Biochemist: A phenylalanine in one of the target's loops stands out at this site, cradled by nanobody side chains. The target is a bacterial S1 motif domain-containing protein.

Target: MKRVEEITADIEVGKIYEGRVAKLMDFGAFVNILPGKDGLVHISQISDERVENVSDKLSEGEIVKVKVLEVDKQGRVRLSMKAANE

Starting nanobody: EVQLVESGGGVVQPGGSLRLSCAASGFTISDAGMYWYRQAAGIERELIASILSDGDIWYVDSVKGRFTISRDNSENTMYLQMNSLRAEDTGLYYCARLDGSGSNLANAKLYWGQGTLVTVSS

Predicted starting complex, target first:
Amino acid sequence: MKRVEEITADIEVGKIYEGRVAKLMDFGAFVNILPGKDGLVHISQISDERVENVSDKLSEGEIVKVKVLEVDKQGRVRLSMKAANE
Amino acid sequence: EVQLVESGGGVVQPGGSLRLSCAASGFTISDAGMYWYRQAAGIERELIASILSDGDIWYVDSVKGRFTISRDNSENTMYLQMNSLRAEDTGLYYCARLDGSGSNLANAKLYWGQGTLVTVSS
């Protein structure tokens, strides 16, 4: 759709982004995909192989491919590295 | 106000079963990612299971196949069914919810319950 909202890019469900890992948590990683827009890659969504520890697979500052799974009403963005590599 | 209250802990023999409950108020549990953690004496809290808003479920390897996470949206309550309990499962069990906006890293905090004690001893 050519009628893009204003100047700021909006997050689109199903779209793949290259983002920077901004913060690691034990339940996943927050990834910056657009200026001021972070999403969560949950530990279940990092790899097709089971991941026990997030820090074994990801590092802060790392560039990763992520697919947007969901954007909820509060603007919370759920991301998947698994789905981005299908 | 968001509140999480764990219950169902107790003393059980190895091989036994317990069902933990996490009653939530101040939000709808089906709209949030929900988590179970445990903490043994002298050790940091360990994430053991999660259930996301879309129903995506994850378990740490040490509990997979023995524990089952679920939720009952009509009761606004999350559960952890613990079977085949072992001595190493002894600890305080907490439920948690991710607080704040998913688009803003500064709001990325876990909201914790008070914990319920599970003791597995022969």

Structural biologist: Every structure and binding outcome here is a computational prediction, with no assay behind it. Numbering runs sequentially along each chain, without an antibody scheme. We compare each candidate with the parent sequence, the best design so far.

Biochemist: Binder Asp56, in CDR2, hydrogen-bonds to target Ser44 and Gln45. Would D56N be preferred over the parent sequence?

Structural biologist: No, the parent is predicted to bind better. The candidate has no reliable placement, so contacts cannot explain why, though the lost charge may matter.

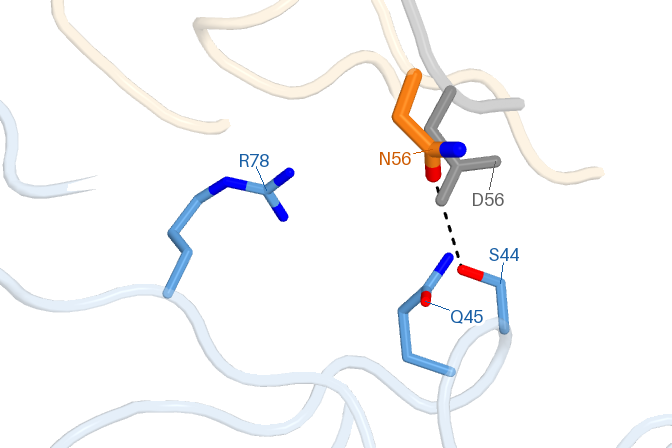
D56N near target Ser44, Gln45 and Arg78, with the old side chain gray, the new one orange and target residues blue. The close-ups each come from a single predicted structure, whose polar contacts are dashed; the discussion ignores those that don't recur across predictions.

Biochemist: Binder Ser101, in CDR3, grazes target Gln74 and Arg76. How would you categorise S101W?

Structural biologist: As affinity-enhancing in the prediction, so it carries forward. The tryptophan lies against target Phe30, Leu40, Arg76 and Val77, probably covering nonpolar strand surface that serine cannot reach.

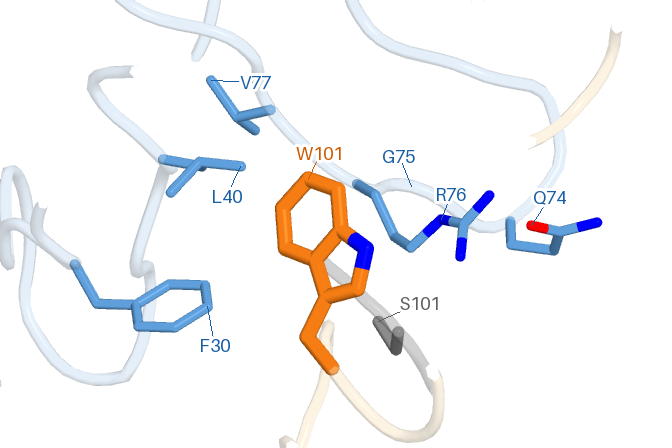
S101W among target Phe30, Leu40, Arg76 and Val77.

Biochemist: In CDR2, Asp54 sits near target Glu70, Trp58 rests on target Ile43 and Ser44, and Tyr59 makes a backbone hydrogen bond to target Arg50. What's the outcome of D54E/W58Y/Y59W?

Structural biologist: A predicted reduction in binding. No dependable complex emerges, and I cannot blame any one replacement.

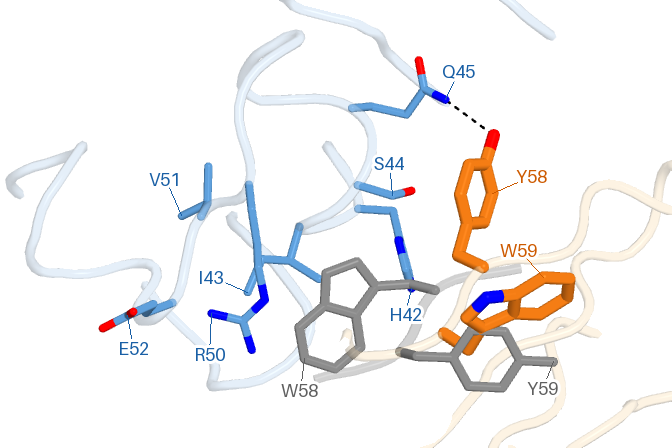
W58Y and Y59W near target Ile43, Ser44 and Arg50.

Biochemist: Binder Leu98 touches target Phe27, while binder Leu105 meets target Lys23, Phe30 and Asp38. What do you expect from L98I/L105V?

Structural biologist: Binding is likely comparable, so the parent stays. Isoleucine keeps target Phe27, valine keeps Phe30 and Asp38, and binder Ala106 picks up a backbone bond to target Lys23. These similar side chains seem to do similar work.

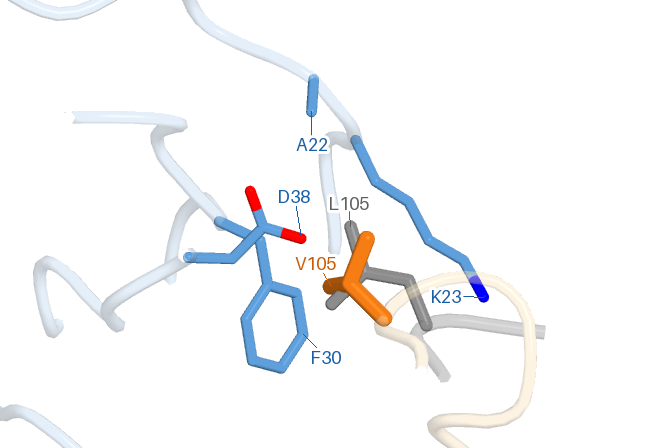
L105V beside target Lys23, Phe30 and Asp38.

Biochemist: Binder Ser53 brushes target Glu70, Trp101 covers the patch around target Leu40, and Leu110 touches target Phe27. Does S53W/W101L/L110F strengthen the hold?

Structural biologist: No, predicted binding gets far weaker, with no trustworthy arrangement to inspect. Losing binder Trp101 plausibly contributes, but so could added bulk at the other positions.

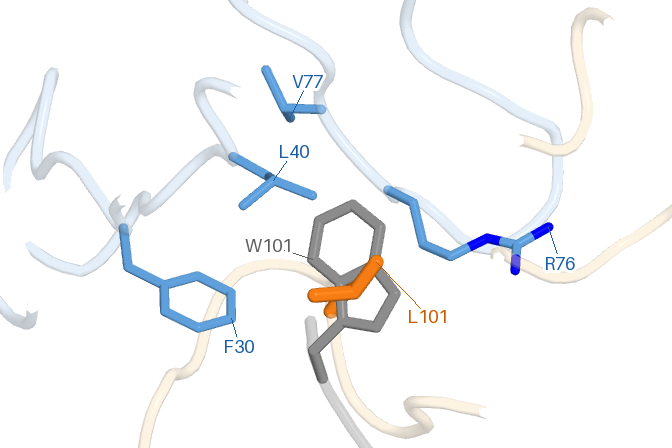
W101L against target Phe30, Leu40, Arg76 and Val77.

Biochemist: In CDR2, Leu52 leans on target His42 and Arg78. Would L52H be preferred?

Structural biologist: Yes, it is predicted to bind better and becomes the parent sequence. The histidine rests against target His42, but the contacts offer no clear explanation for the gain.

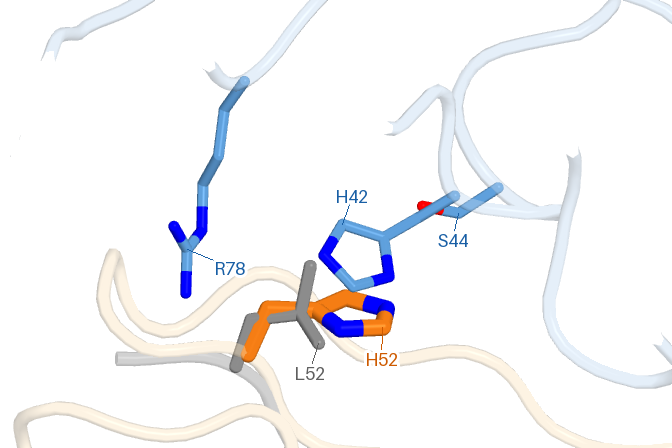
L52H near target His42, Ser44 and Arg78.

Biochemist: Binder Leu105 lies against target Phe30 and Asp38. Which category does L105N fall into?

Structural biologist: Affinity-neutral, as computed, so we keep the parent. Asparagine retains target Phe30 and hydrogen-bonds to Asp38, with a backbone bond to Lys23. Polar contacts may simply compensate for lost hydrophobic burial.

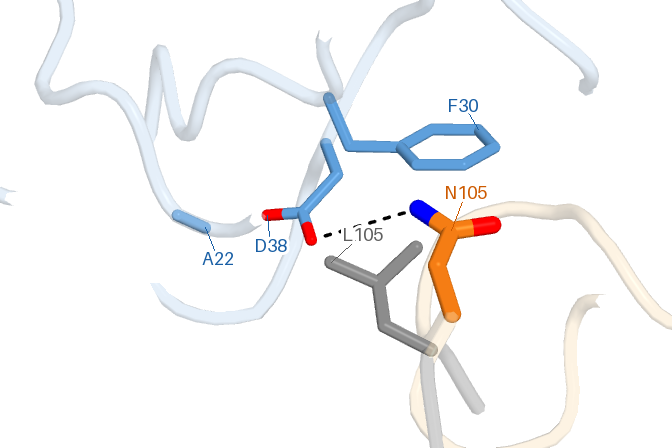
L105N beside target Ala22, Phe30 and Asp38.

Biochemist: Gly33, in CDR1, has no consistent contact with the target. What comes of G33D?

Structural biologist: A predicted improvement, which carries forward. The aspartate forms a salt bridge with target Arg78, and binder Trp101 now touches that arginine too, although binder Ser53 loses a bond to target Glu70. Pairing the positive charge is the likely benefit.

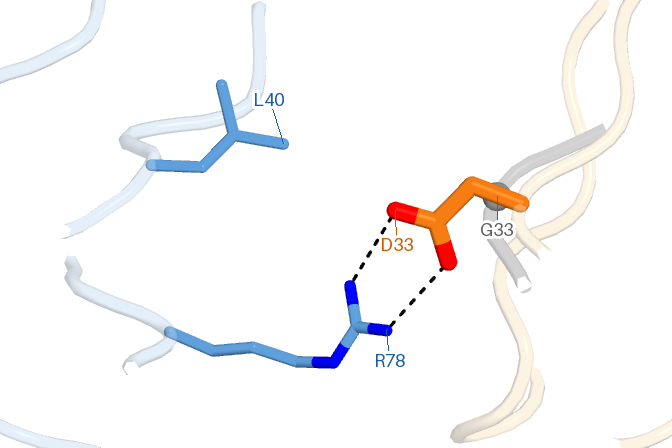
G33D near target Leu40 and Arg78.

Biochemist: Binder Ser53 now hydrogen-bonds to target Arg78. What is the expected outcome of S53T?

Structural biologist: Likely comparable to the parent, which stays. Threonine keeps the hydroxyl and the bond, probably explaining the tolerance, though binder His52 loses a bond it makes to that arginine in this parent.

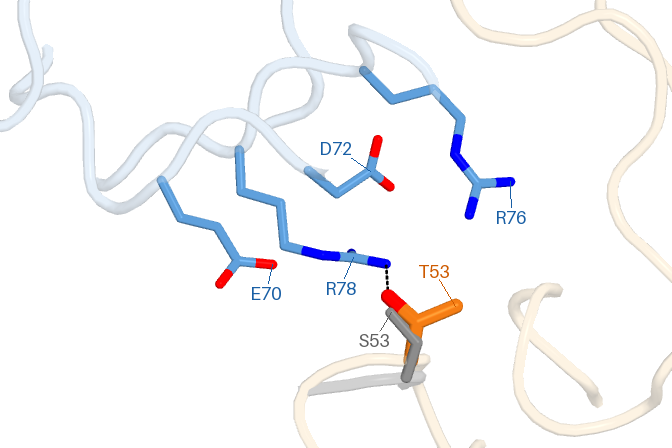
S53T among target Glu70, Asp72, Arg76 and Arg78.

Biochemist: Binder Trp58 spans target His42 and the helical Ile43 and Ser44. Does W58Q strengthen binding?

Structural biologist: No, modelled binding gets far weaker. Glutamine hydrogen-bonds to target Ser44 and keeps His42 but loses Ile43, while binder Tyr37 and Leu47 lose interactions with target Asp26. The broad ring may help seat the whole nanobody.

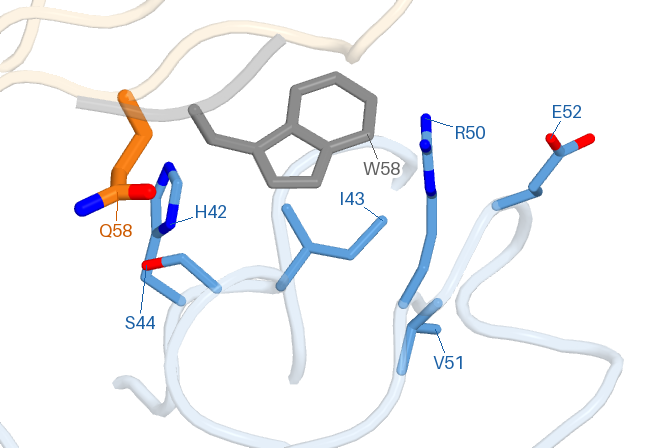
W58Q beside target His42, Ile43 and Ser44.

Biochemist: Binder His52 hydrogen-bonds to target His42 and Arg78, and binder Trp58 covers that same helical patch. Would H52T/W58Y be preferred?

Structural biologist: No, the parent is predicted to bind better. Threonine touches target His42 without either bond, while tyrosine keeps the patch and bonds to the backbone of target Val51. The missing bonds or the smaller ring could be responsible.

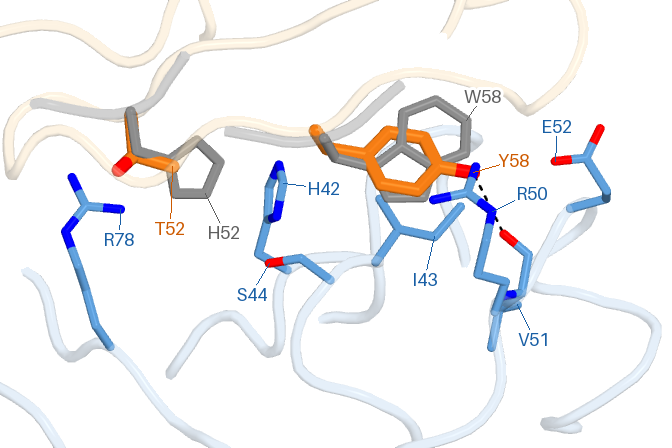
H52T/W58Y near target His42, Ile43, Val51 and Arg78.

Biochemist: Back to binder Leu105, on target Phe30 and Asp38. How do you classify L105S?

Structural biologist: Affinity-neutral in the prediction, leaving the parent unchanged. Serine touches both residues and adds hydrogen bonds to the aspartate. A large hydrophobic side chain appears unnecessary here.

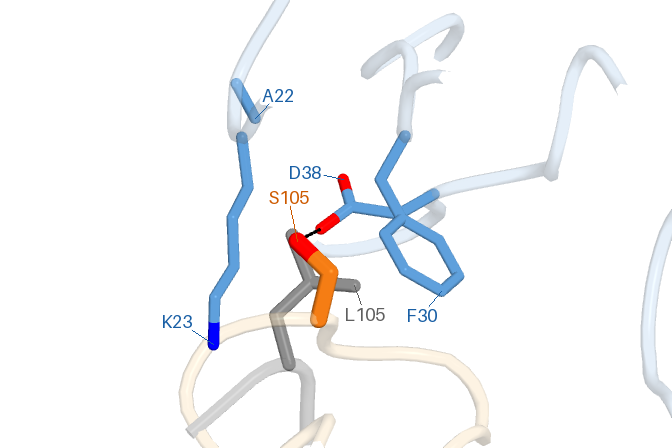
L105S beside target Lys23, Phe30 and Asp38.

Biochemist: Binder His52 bonds to target His42 and Arg78, while binder Asp54 lies near target Glu70. What's the outcome of H52L/D54R?

Structural biologist: A computed improvement, and both replacements carry forward. Leucine touches target His42, while arginine makes a salt bridge with target Glu70 and lies along Arg78. Turning repulsion into attraction is a plausible reason, particularly as leucine ranks below histidine earlier, but no candidate isolates D54R.

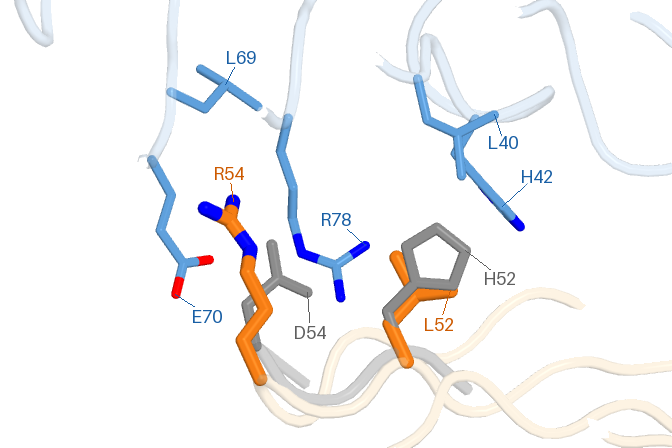
H52L/D54R near target His42, Glu70 and Arg78.

Biochemist: Lys109, in CDR3, only skims target Met25. What do you expect of K109L?

Structural biologist: Binding is likely impaired relative to the parent. Leucine finds no lasting contact, and binder Ala108 loses its backbone bond to target Lys23. The effect may be indirect, through the loop's shape.

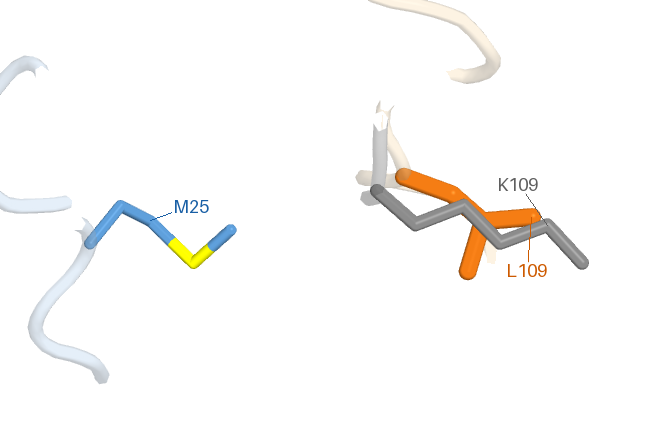
K109L near target Met25.

Biochemist: Binder Asp33 pairs with target Arg78, and binder Leu105 contacts target Lys23, Phe30 and Asp38. Does D33M/L105Y tighten the hold?

Structural biologist: No, predicted binding is much weaker. Methionine touches target Leu40 and Arg78, tyrosine lies on target Ala22, Lys23 and Phe30, and binder Trp101 loses the arginine. I suspect the missing salt bridge, though the tyrosine could contribute.

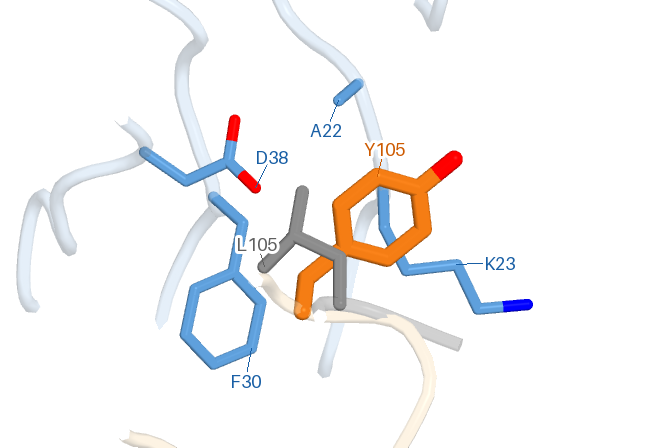
L105Y among target Ala22, Lys23, Phe30 and Asp38.

Biochemist: Binder Ser53 bonds to target Arg78, Trp58 covers the target's helical patch, and Ala108 contacts target Lys23 and Phe30. Would S53L/W58Y/A108L be preferred?

Structural biologist: No, the parent is predicted to bind far better. Binder Leu53 cannot make the hydroxyl's bond, and Leu108 touches both target residues but lacks the backbone bond to Lys23. Tyrosine keeps the patch with a smaller ring. Any of these changes may cost something.

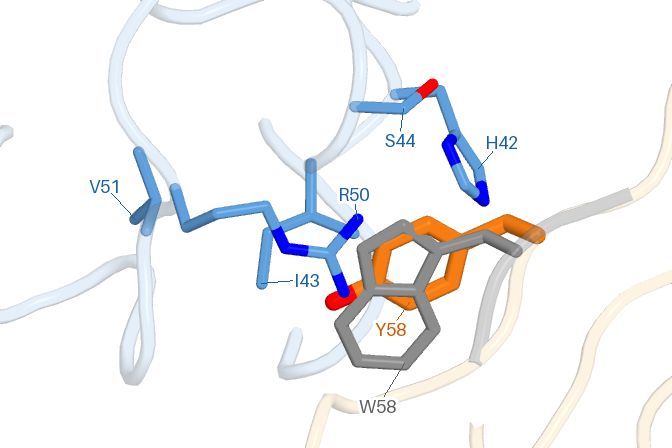
W58Y beside target His42, Ile43 and Ser44.

Biochemist: With binder Trp58 on target His42, Ile43 and Ser44, and binder Lys109 grazing target Met25, how would you categorise W58V/K109F?

Structural biologist: Affinity-reducing, as modelled. Valine misses target Ile43, binder Tyr59 loses its backbone bond to target Arg50, and phenylalanine hardly reaches target Met25. Valine may be too small, although both positions also suffer under single replacements.

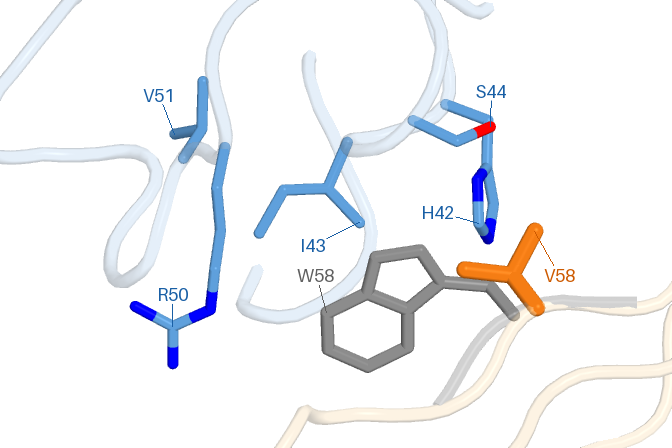
W58V near target His42, Ile43, Ser44 and Arg50.

Biochemist: Binder Asp33 has its salt bridge to target Arg78. What's the binding outcome of D33F?

Structural biologist: A large predicted reduction. The ring touches target Leu40, Arg76 and Arg78, but the salt bridge goes, and binder Ser53 and Trp101 lose their interactions with target Arg78. Extra packing apparently cannot replace the charge pairing.

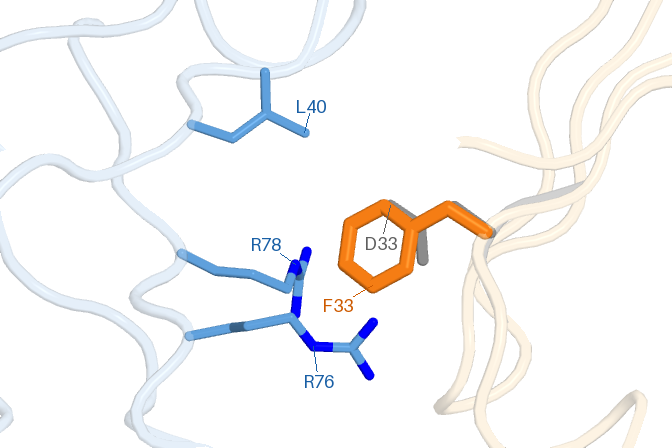
D33F among target Leu40, Arg76 and Arg78.

Biochemist: Binder Ser53 bonds to target Arg78. Binder Leu105 and Ala108 both contact target Lys23 and Phe30, with the leucine also on Asp38. What is expected of S53T/L105N/A108Q?

Structural biologist: Binding is likely improved, and the set is kept. Threonine preserves the bond to target Arg78, glutamine keeps alanine's contacts, and asparagine has no persistent partner. Binder Arg54 gains packing against target Glu70. S53T and L105N are each neutral in earlier parents, but A108Q is never isolated, so the source of the gain remains uncertain.

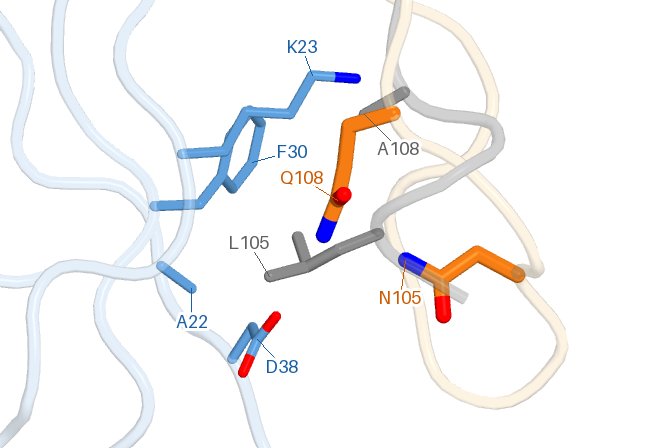
A108Q and L105N near target Lys23, Phe30 and Asp38.

Biochemist: Which design ranks best overall?

Structural biologist: That last candidate, G33D/S53T/D54R/S101W/L105N/A108Q relative to the start. It is predicted to bind far better than the starting nanobody, with a confidently modelled interface.

Its sequence: EVQLVESGGGVVQPGGSLRLSCAASGFTISDADMYWYRQAAGIERELIASILTRGDIWYVDSVKGRFTISRDNSENTMYLQMNSLRAEDTGLYYCARLDGWGSNNANQKLYWGQGTLVTVSS

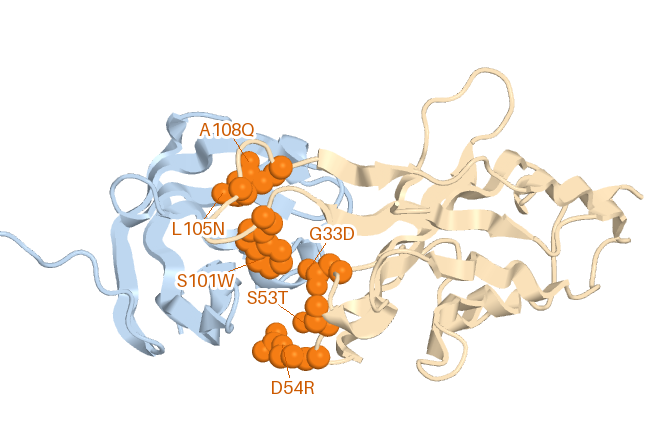
The whole final complex, with the target pale blue, the binder pale orange and side chains that differ from the start as orange spheres.

Biochemist: So what does this target want from a binder?

Structural biologist: The predictions favor tryptophan at binder position 58, over target His42 and Ile43, and at 101, over target Phe30 and Leu40. Binder Tyr35, Leu47, Leu98 and Leu110 provide a hydrophobic cradle for the target's loop phenylalanine, Phe27.

They also favor complementary polar groups: aspartate at binder position 33 and a small hydroxyl side chain at 53 for target Arg78, and probably arginine at 54 for target Glu70. Binder position 52 accommodates histidine or leucine against target His42, while 105 tolerates leucine, asparagine or serine.

They disfavor shrinking binder Trp58, putting hydrophobic residues at 33, and trading Asp56 for asparagine or Lys109 for leucine. Bulk at binder position 53 also looks worth avoiding, though that evidence comes only from combined replacements.